# Editing a nanobody against a Bacillaceae phage ABA sandwich domain-containing protein

Target sequence: MNKKDRIVREILGWKEHGKNCWYDVEKDAFVHESYFLPEKFMEHAMVIVKKLEMFGVKYRTNGVSIVCFDNAVGTGATLPEAITDAAYALIEDYYSVAENRS

Starting nanobody, numbered sequentially along the chain: QVQLQESGGGLVEAGGSLRLSCLGSGLIYSFSMVGWFRQAPGKEREFVASIFWRIGSINYADSVKGRFTISRDNAKNTVYLQMSSLKPEDTAVYYCAGSLSVTLNVWGQGTQVTVSS

All structures and outcomes here are computed; none comes from an experiment.

## Round 1: Leu104Tyr

Leu104 in CDR3 lies against target Glu26, and its backbone hydrogen-bonds to target Lys51. What does an aromatic ring do here?

Result: The prediction hardly changes, and the starting design remains the current lead. Tyrosine only grazes Lys51, so its extra bulk appears to add little.

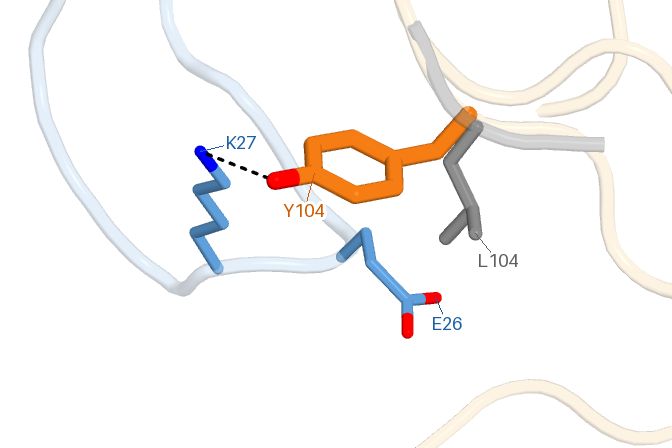
Leu104Tyr near Glu26 and Lys27, with the old side chain gray, the new one orange and target residues blue. The close-ups each come from a single predicted structure, whose polar contacts are dashed; the text counts only contacts that most of the models share.

## Round 2: Ser57Arg

Ser57 in CDR2 touches Tyr94 on a target helix. How does a long, positive side chain fare?

Result: The modelled interaction gets stronger, and Arg57 joins the current lead. It forms a salt bridge with target Asp70, hydrogen-bonds to Tyr94 and rests against Leu90 and Tyr94. Its reach and charge probably both help.

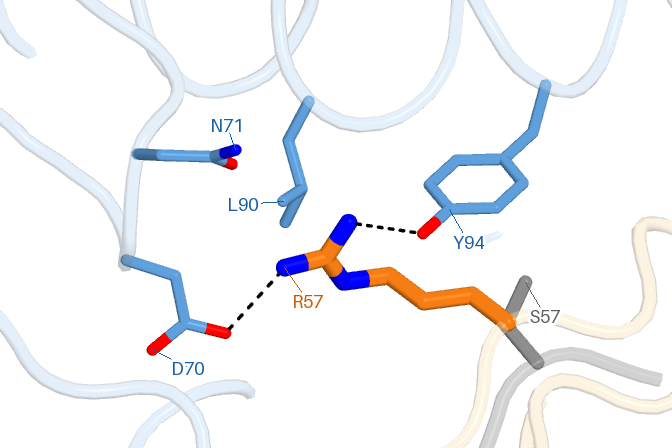
Ser57Arg with target Asp70, Leu90 and Tyr94.

## Round 3: Val102Pro

Val102 in CDR3 contacts target Leu12, Trp14 and Val47, with backbone hydrogen bonds to Leu12 and Lys51. What happens with proline?

Result: This design comes out ahead in the prediction and becomes the current lead. Proline loses the Val47 contact and the Leu12 hydrogen bond but keeps the rest. The contacts do not explain the gain; the ring may hold the loop in a useful shape.

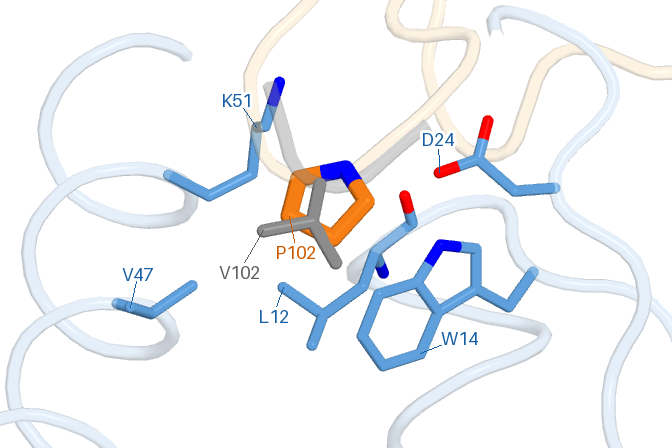
Val102Pro among target Leu12, Trp14, Val47 and Lys51.

## Round 4: Arg54Met

Arg54 in CDR2 forms a salt bridge with target Glu10 but also sits against the like-charged Arg9. What if it is neutral?

Result: The variant is a poorer predicted binder and is dropped. Methionine merely brushes Glu10, suggesting that the lost salt bridge and packing outweigh any relief from repulsion.

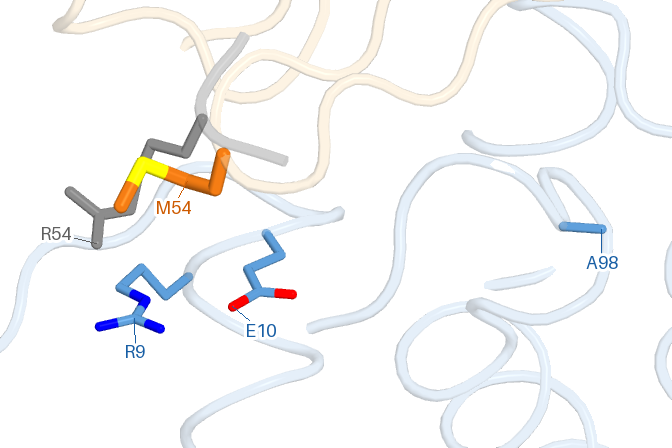
Arg54Met beside target Arg9 and Glu10.

## Round 5: Arg57Leu and Pro102Val

Binder Arg57 pairs with target Asp70, while Pro102 sits against target Leu12 and Trp14. How do two branched hydrophobic residues compare?

Result: The modelled interaction gets much weaker, so the current lead stands. Leu57 still touches target Leu90 and Tyr94 but cannot form the salt bridge. Val102 regains target Val47, yet reverses round 3. Both edits may contribute.

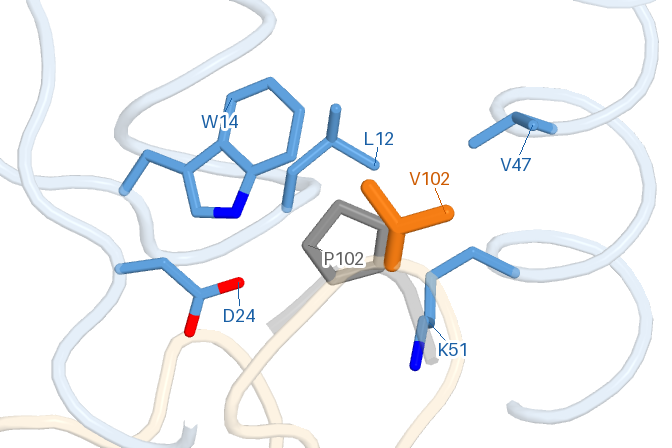
Pro102Val among target Leu12, Trp14 and Val47.

## Round 6: Met33Ile and Ser99Ile

Met33 in CDR1 touches target Ile11, Lys51 and Phe55. Ser99 in CDR3 hydrogen-bonds to Lys51 and touches Phe55. What do two isoleucines do?

Result: The pair is predicted to stabilize the complex, and both enter the current lead. Ile33 keeps Ile11 and Phe55, while Ile99 gives up the hydrogen bond and packs against target Leu12, Lys51 and Phe55. Binder Ser32 and Thr103 gain hydrogen bonds to target Gly13 and Lys27. Better filling of a hydrophobic patch is plausible, though neither edit is tested alone.

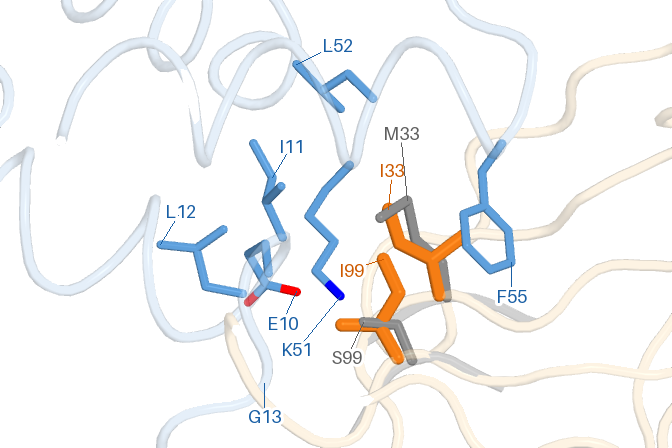
Met33Ile and Ser99Ile with target Ile11, Leu12, Lys51 and Phe55.

## Round 7: Pro102Tyr

Binder Pro102 nestles against target Leu12 and Trp14. What follows from a large aromatic residue here?

Result: It falls far behind in the prediction and is discarded. The binder adopts a different pose, with Tyr102 against target Arg9 and its backbone bonded to Glu10. The original site probably lacks room for the ring.

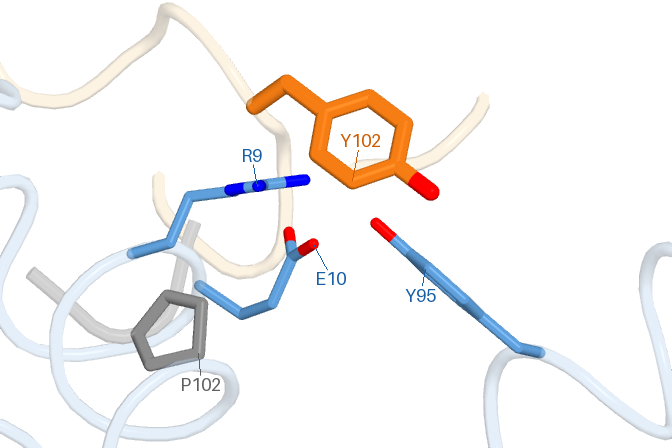
Pro102Tyr near target Arg9 and Glu10, with the old binder laid onto the new pose.

## Round 8: Ile55Val and Ile99Leu

Ile55 in CDR2 contacts target Glu10, Ile91, Tyr94 and Tyr95; binder Ile99 contacts target Leu12, Lys51 and Phe55. How do close chemical relatives perform?

Result: Predicted binding weakens, and both isoleucines stay. The shorter Val55 loses Ile91. Leu99 adds target Ile11, but binder Ser32 loses its backbone partners, target Ile11 and Gly13. Exact shape seems to matter at one or both positions.

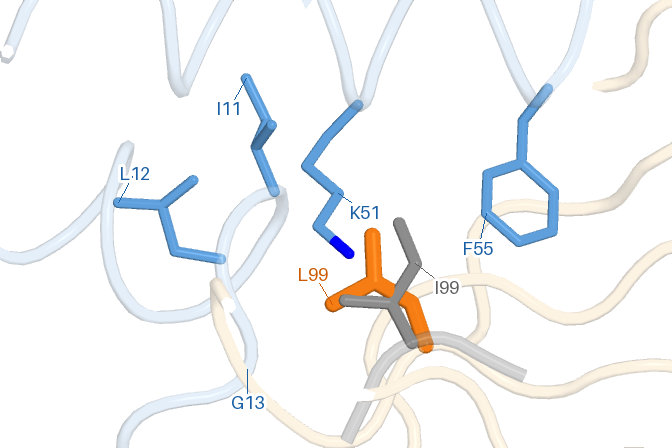
Ile99Leu with target Ile11, Leu12, Lys51 and Phe55.

## Round 9: Ser32Asn and Phe52Leu

Ser32 in CDR1 hydrogen-bonds to the target backbone at Ile11 and Gly13. Phe52 in CDR2 meets target Leu52, Val57 and Ile91. What if the first grows and the second shrinks?

Result: This is a far poorer predicted binder and is set aside. No reliable pose emerges. Asparagine might crowd the backbone, or leucine might underfill the hydrophobic site.

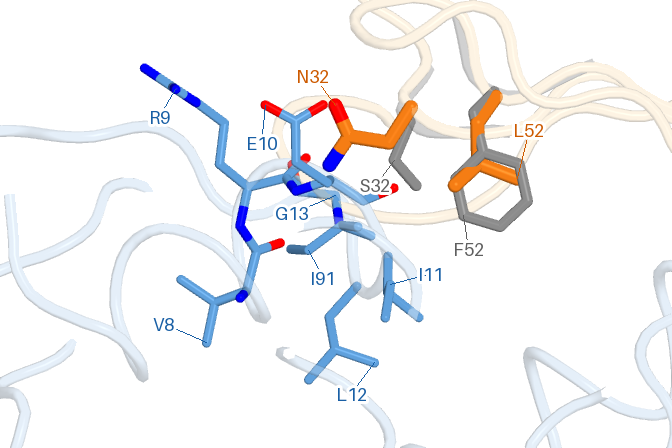
Ser32Asn and Phe52Leu near target Ile11, Gly13 and Ile91, with the variant laid onto the earlier pose.

## Round 10: Leu100Met and Ser101Val

In CDR3, Leu100 touches target Val25 and Glu26, while Ser101 hydrogen-bonds to Glu26 and, through its backbone, to target Lys51. How do methionine and valine fare?

Result: The edits are predicted to destabilize the complex greatly, and neither is kept. Met100 retains leucine's contacts, whereas Val101 loses both bonds and touches target Trp14. The missing hydroxyl is a plausible cause, but it is not isolated.

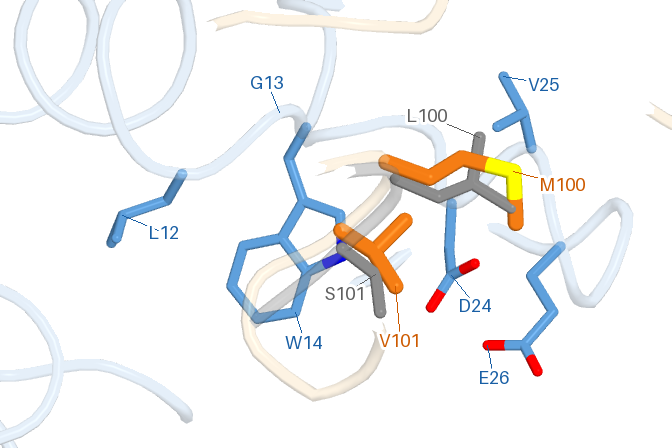
Leu100Met and Ser101Val with target Trp14, Val25 and Glu26.

## Round 11: Ile33Tyr and Gly35Tyr

In CDR1, Ile33 rests on target Ile11 and Phe55, and Gly35 just reaches Phe55. What do two aromatic rings do?

Result: The design lands far behind in the prediction, leaving the current lead unchanged. Its placement on the target is uncertain. Either tyrosine could overcrowd the space around Phe55.

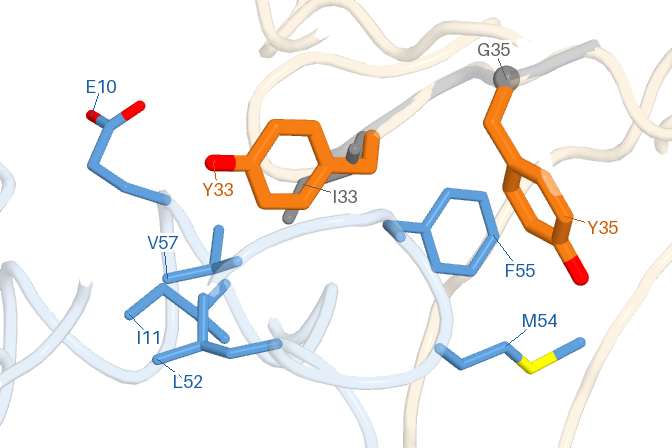
Ile33Tyr and Gly35Tyr near target Ile11 and Phe55, with the variant laid onto the earlier pose.

## Round 12: Arg54Asp

Binder Arg54 is attracted to target Glu10 and lies near the positive Arg9. What does reversing its charge do?

Result: Predicted binding is about level, and Arg54 stays. Aspartate forms a salt bridge with Arg9 and now has Glu10 as its like-charged neighbor. Either charge apparently finds a partner here, unlike methionine.

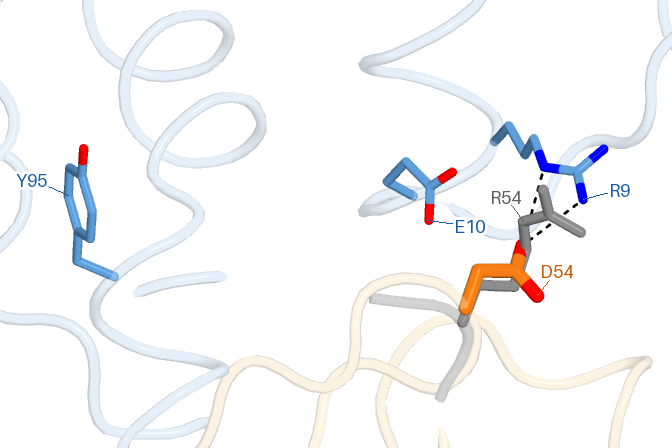
Arg54Asp beside target Arg9 and Glu10.

## Round 13: Arg54Pro

Binder Arg54 also packs against both target Arg9 and Glu10. How does a rigid ring compare?

Result: The modelled interaction becomes far weaker, and the edit is dropped. Proline only skims target Glu10 and Tyr95, and binder Ser32 loses its bond to target Gly13. Backbone strain may compound the loss of the salt bridge.

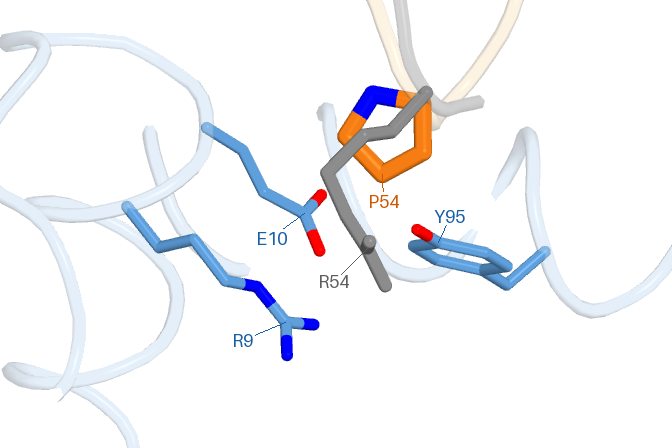
Arg54Pro with target Arg9, Glu10 and Tyr95.

## Round 14: Gly35Met and Leu104Gln

Binder Gly35 is in slight contact with target Phe55, and Leu104 leans on target Glu26. What happens with methionine and glutamine?

Result: The variant trails far behind in the prediction and is not kept. With no dependable pose, the cause is unclear. As in round 11, a side chain at 35 may not fit, but both rounds include another edit.

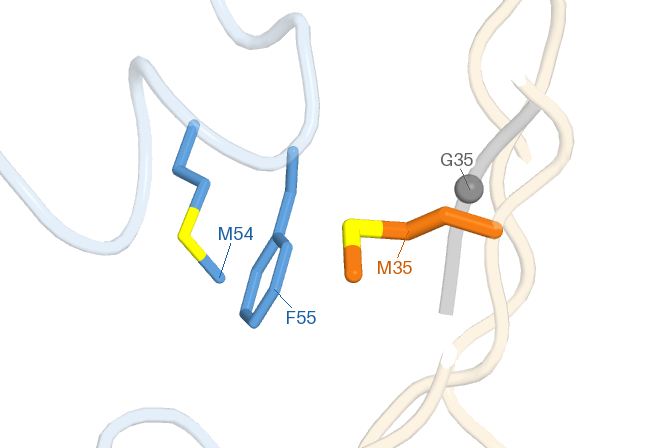
Gly35Met near target Met54 and Phe55.

## Round 15: Ser101Glu

Binder Ser101 hydrogen-bonds to Glu26 in a target loop. What does a negative charge do here?

Result: It is predicted to destabilize the complex sharply, so serine stays. Glu101 keeps the backbone bond to target Lys51, but loses Glu26 and approaches target Asp24. Repulsion probably adds to the cost of losing the hydroxyl.

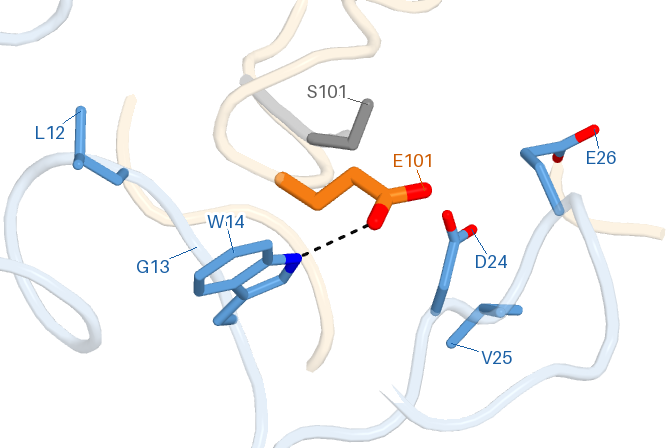
Ser101Glu near target Asp24 and Glu26.

## Round 16: Arg54Gln and Ile55Asn

Binder Arg54 pairs with target Glu10, and Ile55 touches target Glu10, Ile91, Tyr94 and Tyr95. How do two neutral amides perform?

Result: They make a much poorer predicted binder and are discarded. The pose shifts, both residues settle against Tyr94, and binder Ser32 loses its bond to target Ile11. Removing a charge and a hydrophobic contact together probably loosens CDR2.

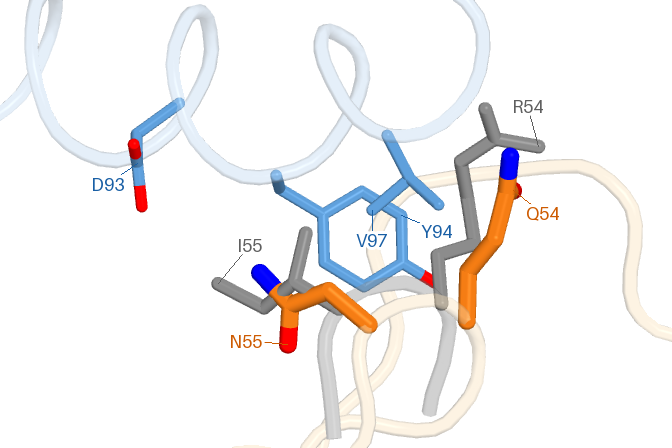
Arg54Gln and Ile55Asn near target Tyr94, with the old binder laid onto the new pose.

## Round 17: Ser101Glu and Leu104Ala

Binder Ser101 and Leu104 both contact target Glu26. What if glutamate at 101 comes with a smaller residue at 104?

Result: The modelled interaction is much weaker than the current lead's, and neither edit is kept. Glu101 now lies against target Arg9, close to the like-charged Glu10, while Ala104 makes only glancing contacts. Round 15 suggests that glutamate alone could account for a large loss.

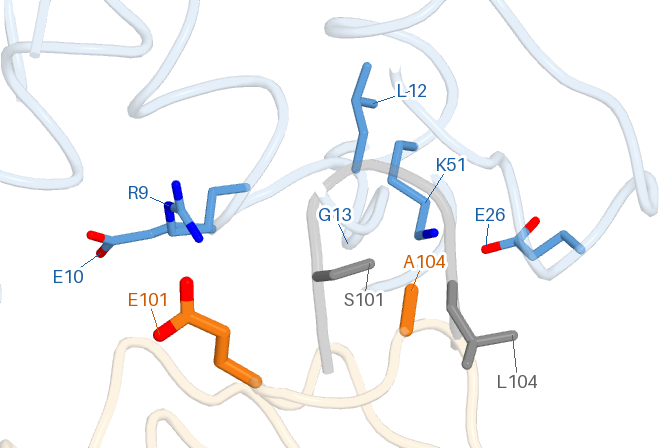
Ser101Glu and Leu104Ala with target Arg9, Glu10 and Glu26, the old binder laid onto the new pose.

## Round 18: Pro102Leu

Binder Pro102 touches target Leu12 and Trp14. How does a longer aliphatic side chain fare?

Result: Leucine comes out far behind in the prediction, so proline stays. It reaches target Trp14, Phe36 and Val47 but no longer packs on Leu12. The new contacts do not explain the drop; together with the other variants, it suggests that this site prefers a compact residue.

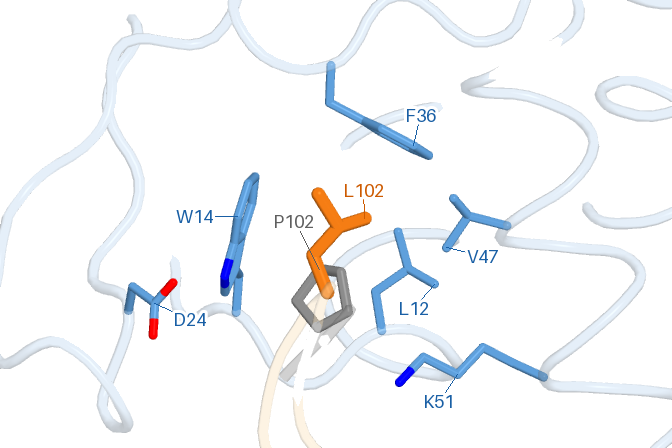
Pro102Leu among target Leu12, Trp14, Phe36 and Val47.

## The final design

The best design comes from round 6 and carries Met33Ile, Ser57Arg, Ser99Ile and Val102Pro. It is a far better predicted binder than the start, with a confidently modelled interface.

Final sequence: QVQLQESGGGLVEAGGSLRLSCLGSGLIYSFSIVGWFRQAPGKEREFVASIFWRIGRINYADSVKGRFTISRDNAKNTVYLQMSSLKPEDTAVYYCAGILSPTLNVWGQGTQVTVSS

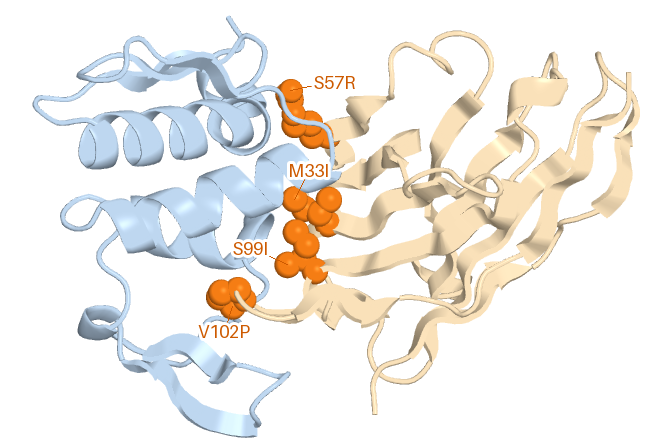
The final complex, with the target pale blue, the binder pale orange and side chains that differ from the start as orange spheres.

## What this target wants from a binder

The predictions favor closely fitted hydrophobic side chains over the target's Ile11, Leu12, Met54 and Phe55. Binder Ile33 and Ile99, supported as a pair, cover this patch with framework Phe37, Phe47 and Trp107. Binder Phe52 and Ile55 extend the packing to target Ile91, and a compact residue at 102, best of all proline, suits target Leu12 and Trp14.

Among polar contacts, the predictions favor arginine at binder position 57 to reach target Asp70, and a charge of either sign at 54 beside target Arg9 and Glu10. They also favor keeping binder Ser101 next to target Glu26 and, less certainly, Ser32 against the target backbone.

They disfavor leucine or tyrosine at 102, glutamate at 101, and methionine or proline at 54. Enlarging binder Gly35 also looks risky, although it is never tested alone.